The target is a SnoaL-like domain-containing protein from Haloferax.

Target sequence: MYPDATYLARQYYTAIDHDGYDMLRNLLDPDFVQQREDMRLDGREEFVSFMRDDRPQKDTRHVIDRYIQSKSDDEIVVRGHLEDSNGGAIFVFLDRFRARDGKLAELKTFTRAPN

Starting minibinder sequence: MLSNEERVKFFKEFIEEVFEEDFKLFSPKSLKLIINELKEMLEGSSINFGKKKEEFRKKLDELLKEAEELEKKE

The two are predicted to dock like this:
């Protein structure tokens, strides 16, 4: 039985928030792609390298407001916000995950300023 | 780095995925949540939508109305 997209998404945020880049790599399909408004991160290794080495702010925490589950085990939408180390909101995000063969295959992320 | 036109196209594609796929995959209640957040993104995003902003607002309102109608049938 493959883990569903909800489980993978929960582990995804946990991995990032705890600097668990080996865990993060293990969640992602080798061809994983994240499409953002400002950039595209193409491939698991490019994505993990970016998250480990190139994020402007690493001391952050994802706060999930809602896991919006689908009828498919392979798709979920997540709404939440990112907090800095002082608890200040950096942005609100909407993440659309797609899984394939028990790994995350695609993430599309929109952001907006917090209210 | 995406150009403004590419950013607008990316948002348009997300709306198209709602129309083409998500109505089959999500309950009407969940569709309403997704569509309402896209409406918030349209108004609060750094993307310069220009003249397309009203077009997208109308499309999202239309999709929300469809999700509400489906919810009544459940």
């Amino acid at each position: 039985m493959y883990p569903d997209a909800t489980y993978l998404a929960r582990q995804y945020y946990t991995a990032i928030d705890h600097d668990g880049y080996d865990m993060l790599r293990n969640l992602l399909d080798p061809d994983f792609v994240q499409q953002r408004e400002d950039m595209r991160l193409d491939g698991r290794e490019e994505f993990v390298s970016f998250m480990r080495d190139d994020r402007p702010q690493k001391d952050t925490r994802h706060v999930i407001d809602r896991y919006i589950q689908s009828k498919s085990d392979d798709e979920i939408v997540v709404r939440g916000h990112l907090e800095d180390s002082n608890g200040g909101a950096i942005f609100v995000f909407l993440d659309r995950f797609r899984a394939r063969d028990g790994k995350l295959a695609e993430l599309k992320t929109f952001t907006r300023a917090p209210n | 780095m995406l150009s403004n036109e590419e950013r607008v196209k990316f948002f348009k594609e997300f709306i198209e995925e709602v129309f083409e796929e998500d109505f089959k995959l999500f309950s009407p209640k969940s569709l309403k949540l997704i569509i309402n957040e896209l409406k918030e993104m349209l108004e609060g995003s750094s993307i310069n939508f220009g003249k397309k902003k009203e077009e997208f607002r109308k499309k999202l309102d239309e999709l929300l109305k469809e999700a509400e109608e489906l919810e009544k049938k459940e």

Nothing here is measured in a lab: both the structures and the effect of each change are computed predictions.

## Mutant 1: Met41Tyr

With the starting design as the template, what does Met41Tyr do in the binder's second helix?

Prediction: The ranking is about the same, so Met41 stays. Methionine lies against two target strands, at Val92, Phe93 and Leu94 and at Phe110, Thr111 and Arg112. Tyrosine keeps only the second group, and binder Leu38 also loses target Leu94. The ring may make up for the narrower coverage.

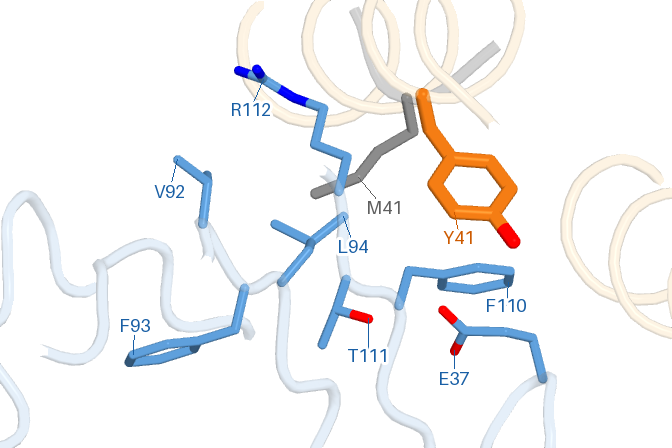
Met41Tyr, with the old side chain in gray, the new one in orange and target residues, including Leu94, Phe110 and Arg112, in blue. Only one of the repeated predictions is pictured each time, with dashes for its possible hydrogen bonds; some don't hold up in repeat predictions, and the text doesn't count them.

## Mutant 2: Ile47Gly

How does the binder respond to the loop substitution Ile47Gly?

Prediction: It ranks far lower, and the template keeps Ile47. Isoleucine rests against Glu37 in a target loop, whereas glycine makes no lasting contact. Losing the side chain probably costs both that packing and some order in the binder loop, since glycine gives the backbone more freedom.

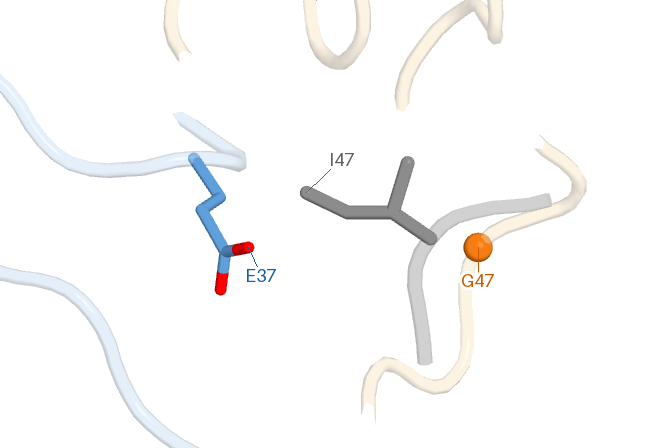
Ile47Gly beside target Glu37.

## Mutant 3: Glu40Ile

What happens when Glu40Ile removes a charge from helix 2?

Prediction: Affinity is expected to stay much the same, and the substitution is not kept. Either side chain packs against target Arg112, which suggests that this contact does not need an acid. Binder Met41 loses its contact with target Val92 at no evident cost.

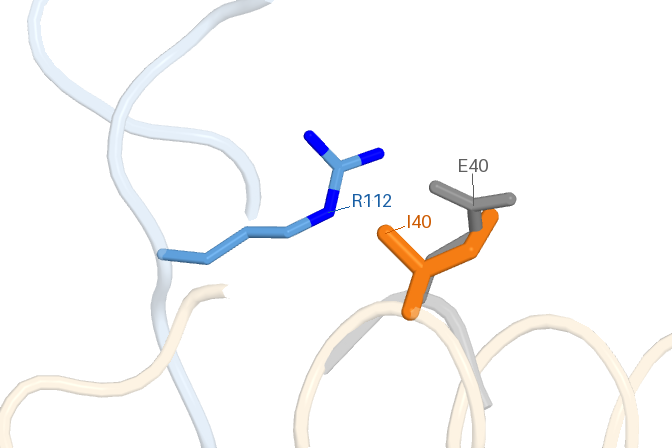
Glu40Ile next to target Arg112.

## Mutant 4: Glu17Phe

In helix 1, Glu17Phe exchanges an acid for an aromatic ring. How does it fare?

Prediction: This is a large predicted loss, so Glu17 remains. The glutamate forms salt bridges with target Arg96, Arg98 and Lys108, while phenylalanine only leans on Arg96. Binder Glu21 and Asp22 also lose their bridges to target Arg98 and Arg96, respectively. A nonpolar ring seems a poor partner for this basic patch.

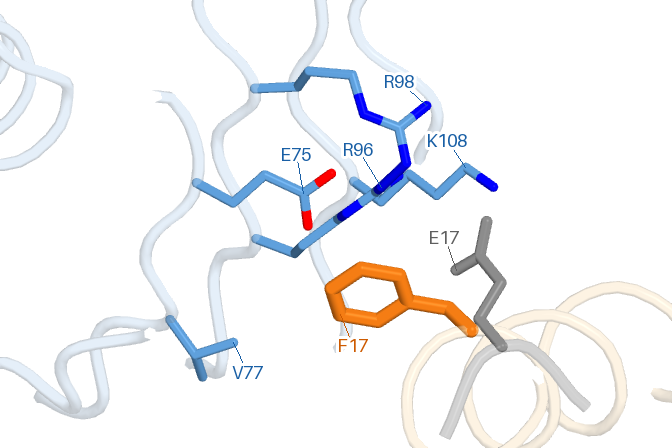
Glu17Phe among target residues including Arg96, Arg98 and Lys108.

## Mutant 5: Met41Trp

What is the effect of placing a bulky indole in helix 2 with Met41Trp?

Prediction: The mutant ranks about level with the template and does not replace it. Tryptophan gives up target Val92, Phe93 and Leu94 but keeps Phe110, Thr111 and Arg112. It also reaches target Glu37 and hydrogen-bonds to the Thr111 backbone, while binder Leu2 and Leu38 pick up target Met39 and Phe110, respectively. Gains and losses appear to cancel.

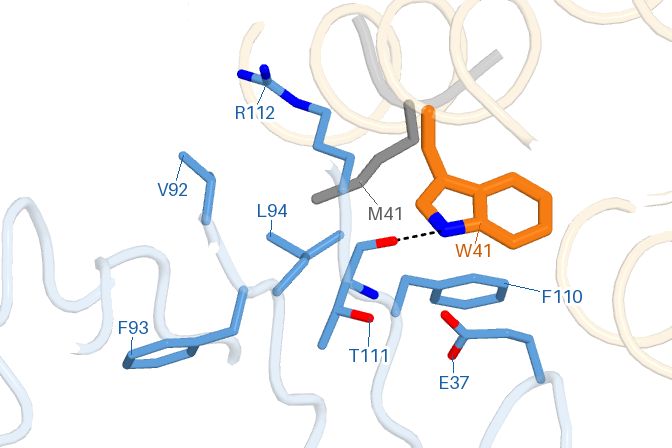
Met41Trp with target residues including Glu37, Leu94, Phe110 and Thr111.

## Mutant 6: Phe26Asn

Phe26Asn alters the loop between the binder's helices. Where does it rank?

Prediction: It ranks lower and is set aside. Phenylalanine spreads across target Ile68, Gln69, Ser70 and Val77, but asparagine touches only Ser70. Binder Glu37 also loses its salt bridge to target Arg112. New contacts from binder Ser30 to the target's Gln69 backbone and from binder Leu33 to target Ile68 apparently cannot replace the ring's cover of a hydrophobic patch.

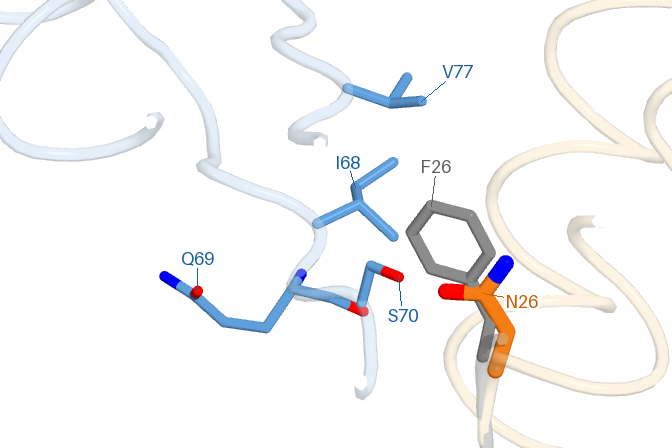
Phe26Asn facing target Ile68, Gln69, Ser70 and Val77.

## Mutant 7: Met1Tyr and Glu37Met

What follows from pairing Met1Tyr at the binder's N-terminus with Glu37Met in helix 2?

Prediction: The pair is expected to reduce affinity sharply, and neither is kept. Tyr1 packs against target Met39, where Met1 only grazed Asp38. Binder Met37 retains packing with target Arg79 and Leu94 and adds Ile68, but cannot make the glutamate's salt bridges to Arg79 and Arg112. Binder Glu40 takes over the Arg112 bridge. The lost charge may matter, but the two substitutions' effects cannot be separated.

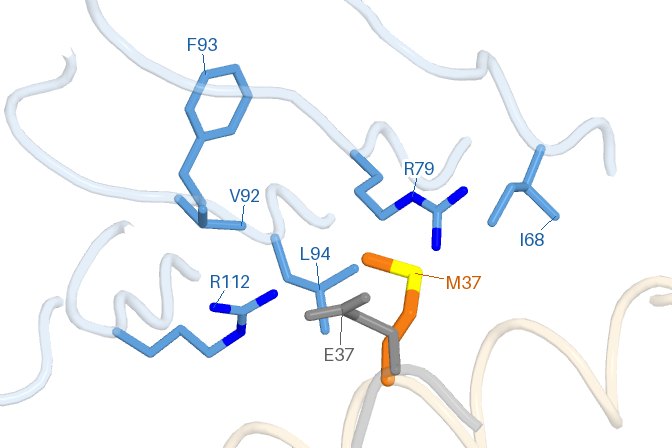
Binder Glu37Met near target residues including Ile68, Arg79, Leu94 and Arg112.

## Mutant 8: Ile34Gly

How does Ile34Gly, within helix 2, compare with the template?

Prediction: It underperforms in silico, so Ile34 stays. Isoleucine covers target Ile68 and Val77, whereas glycine scarcely reaches Ile68. Salt bridges shift elsewhere too, including loss of the one between binder Glu37 and target Arg112. Reduced hydrophobic packing is a likely cause, perhaps compounded by glycine's tendency to loosen a helix.

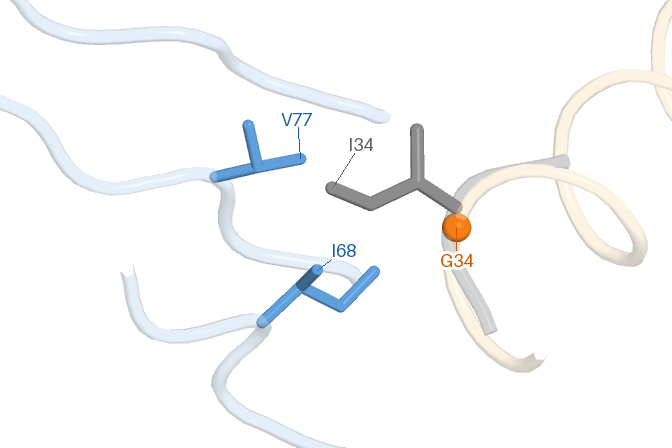
Ile34Gly opposite target Ile68 and Val77.

## Mutant 9: Leu2Ala and Ile47Met

What do two binder loop substitutions, Leu2Ala and Ile47Met, do together?

Prediction: The ranking hardly moves, and the template stands. Ala2 loses the leucine's packing against target Glu37 but preserves the backbone hydrogen bond to Asp38, which needs no particular side chain. Met47 rests on target Glu37 as isoleucine does. Unlike glycine, a sizeable hydrophobic residue seems able to do the job at position 47.

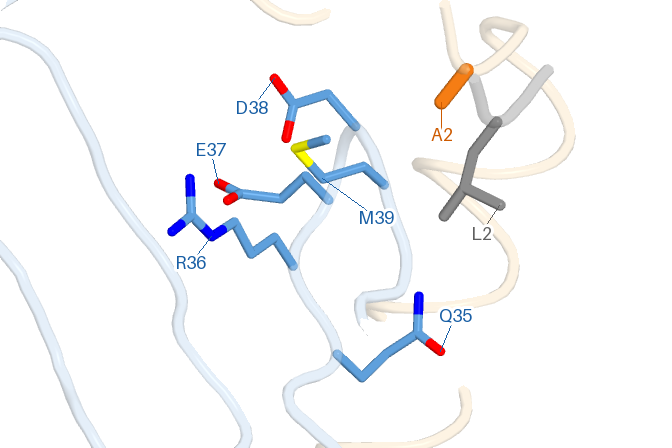
Leu2Ala alongside the target segment from Gln35 to Met39.

## Mutant 10: Ser30Asn

Ser30Asn replaces a hydroxyl with an amide in helix 2. What is the result?

Prediction: The mutant ranks higher and becomes the template. Serine only brushes target Ile68 and Gln69. Asparagine packs against Ile68 and hydrogen-bonds to the Gln69 backbone, so its extra reach plausibly gives a better fit where this target strand turns into a loop.

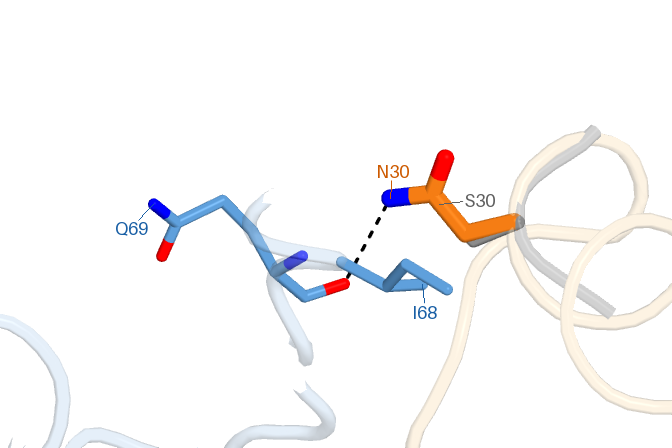
Ser30Asn beside target Ile68 and Gln69.

## Mutant 11: Phe10Tyr and Glu21Lys

How does the binder fare with both Phe10Tyr and Glu21Lys in helix 1?

Prediction: Together they are expected to enhance affinity, and both join Asn30 in the template. Tyr10 keeps the ring's packing with target Gln35, Arg36, Glu37 and Phe110, loses Lys108, and adds hydrogen bonds to the backbones of Gln35 and Thr109. Binder Glu21 has no stable contact in the Asn30 design, whereas Lys21 forms a salt bridge with target Glu75, despite lying near the positive Arg96. Binder Ser45 loses a hydrogen bond to target Glu37. Either substitution, or both, could account for the gain.

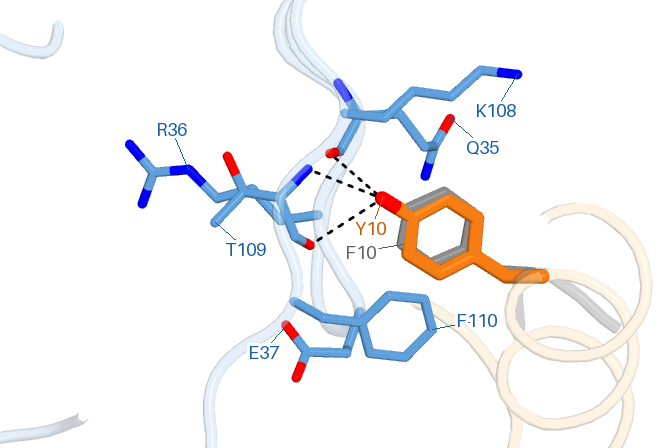
Phe10Tyr with target residues including Gln35, Arg36, Thr109 and Phe110.

## Mutant 12: Tyr10Thr and Glu17Gln

What happens when helix 1 takes on Tyr10Thr and Glu17Gln?

Prediction: There is little change in rank, and neither is carried forward. Thr10 loses the tyrosine's hydrogen bonds and only skims target Gln35 and Arg36. Gln17 gives up salt bridges to target Arg96 and Lys108 but still packs against the first and hydrogen-bonds to the second, suggesting that a neutral polar residue can serve here. The contacts do not explain why losing the ring is tolerated.

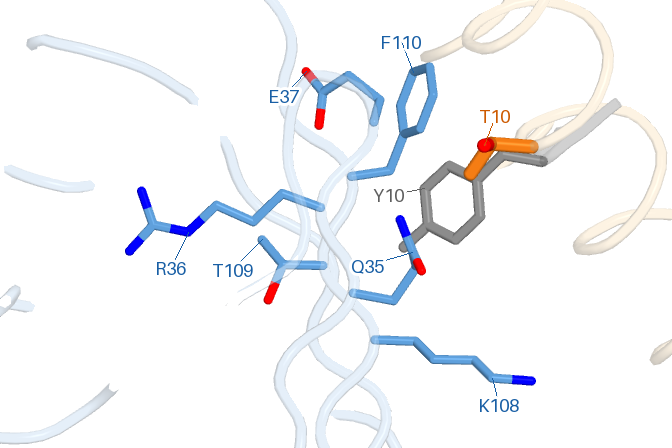
Tyr10Thr near target residues including Gln35, Arg36 and Thr109.

## Mutant 13: Tyr10His and Ile34His

Tyr10His and Ile34His put a histidine in each helix. How does this mutant compare?

Prediction: It roughly ties with the template, which is retained. His10 touches only target Gln35, without the tyrosine's hydrogen bonds, and His34 keeps target Val77 but loses Ile68. Neighbors may compensate: binder Leu33 now contacts target Ile68, and binder Glu40 forms a salt bridge with target Arg112.

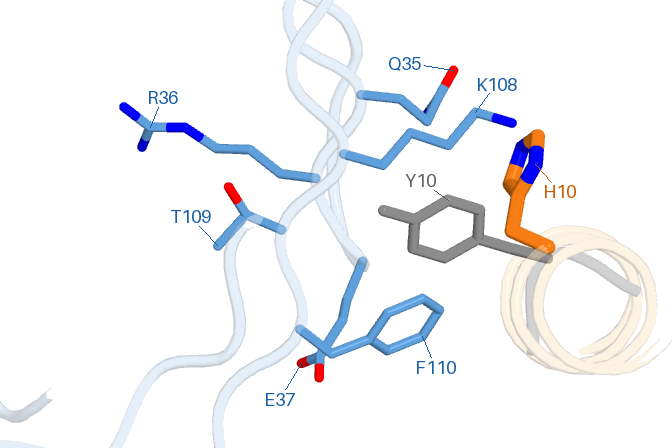
Tyr10His facing target residues including Gln35, Thr109 and Phe110.

## Mutant 14: Met41Phe

Does Met41Phe in helix 2 shift the ranking?

Prediction: Not appreciably, so methionine stays. Phenylalanine reproduces its contacts on both target strands, from Val92 to Leu94 and from Phe110 to Arg112, although binder Leu38 loses target Leu94. Taken with tyrosine and tryptophan, this suggests a site that accepts various large side chains without preferring a ring.

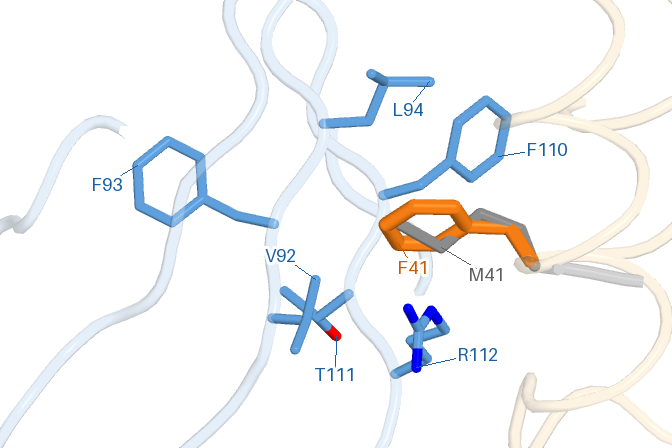
Met41Phe against target Val92, Phe93, Leu94, Phe110, Thr111 and Arg112.

## Mutant 15: Arg7Tyr and Leu25Phe

What comes of Arg7Tyr and Leu25Phe, toward opposite ends of helix 1?

Prediction: The mutant ranks far worse, and both substitutions are dropped. Tyr7 keeps the arginine's contact with target Glu37 and adds Phe110. Phe25 retains the backbone hydrogen bond to target Lys71 and gains one to Ser70, but loses the leucine's packing against Glu75. Binder Asp22 now lies near that target acid, a possible source of repulsion, and binder Phe14 loses target Lys108. These shifts do not clearly explain so large a drop, and neither substitution can be singled out.

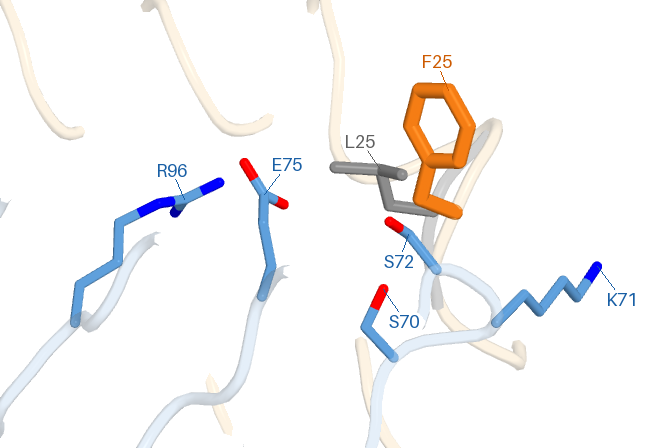
Leu25Phe with target residues including Ser70, Lys71 and Glu75.

## Mutant 16: Phe14Ala

Phe14Ala trims a helix 1 side chain to a methyl group. What is the effect?

Prediction: It outperforms the template in silico and is carried forward. Phenylalanine contacts target Arg96, Lys108 and Phe110, while alanine touches only Phe110. No new contact accounts for the gain. One possibility is that the ring crowds the long, charged side chains of Arg96 and Lys108; another is that alanine better stabilizes the helix.

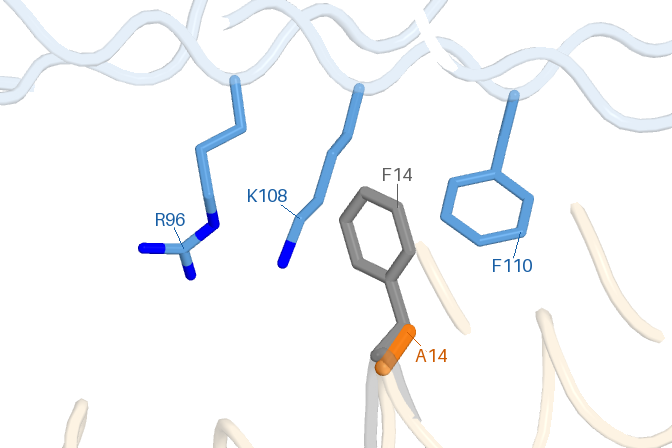
Phe14Ala opposite target Arg96, Lys108 and Phe110.

## Mutant 17: Glu37Leu

Where does Glu37Leu, in the binder's second helix, place the design?

Prediction: It ranks about the same, and the template keeps its glutamate. Leucine still packs against target Arg79 and Leu94 but cannot form the salt bridge to Arg79. Binder Glu40 supplies that bridge instead, which may offset the loss, while binder Met41 loses target Val92 and Phe93. A charge at binder position 37 therefore seems dispensable in this template.

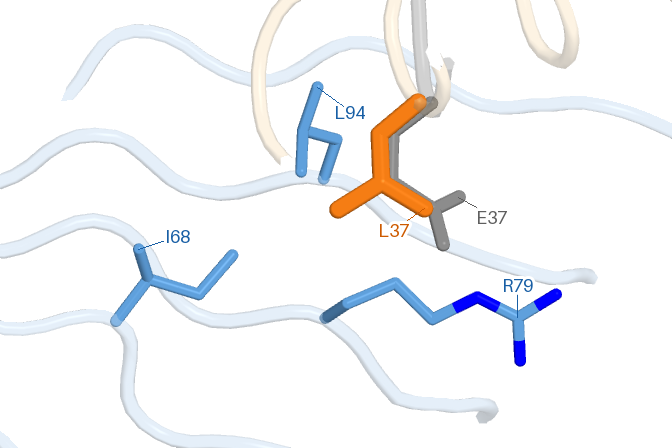
Binder Glu37Leu beside target Ile68, Arg79 and Leu94.

## The design and its interface

The best design overall is mutant 16, which carries Phe10Tyr, Phe14Ala, Glu21Lys and Ser30Asn. It ranks far higher than the starting design, and its interface is predicted with confidence.

Final sequence: MLSNEERVKYFKEAIEEVFEKDFKLFSPKNLKLIINELKEMLEGSSINFGKKKEEFRKKLDELLKEAEELEKKE

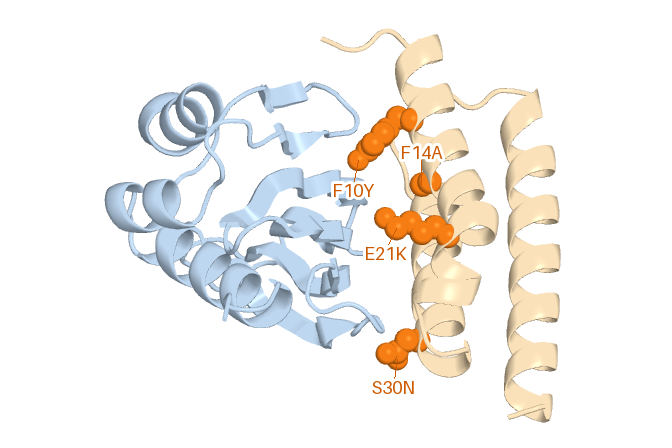
The whole final complex, with the target in pale blue, the binder in pale orange and the side chains that differ from the start as orange spheres.

The predictions favor a binder that covers the hydrophobic parts of the target's strands. Binder Phe26 and Ile34 lie over target Ile68 and Val77, binder Leu38 and Met41 over target Leu94, and binder Tyr10, Phe11 and Met41 over target Phe110. Position 41 does about equally well with methionine or an aromatic residue, whereas position 14 does better with alanine than with phenylalanine. Position 47 appears to need a substantial side chain against target Glu37.

Around this packing, the predictions favor polar partners. Asparagine at binder position 30 reaches the target's Gln69 backbone, and glutamate, or possibly glutamine, at position 17 suits target Arg96 and Lys108. Binder Tyr10 and Lys21 are favored as a pair, although mutants lacking the tyrosine can rank similarly. Backbone hydrogen bonds link binder positions 2 and 25 to the target loops at Asp38 and Lys71.

The changes predicted to be worth avoiding are glycine at binder position 34 or 47, asparagine at 26, phenylalanine at 17, and the combinations of Met1Tyr with Glu37Met and Arg7Tyr with Leu25Phe.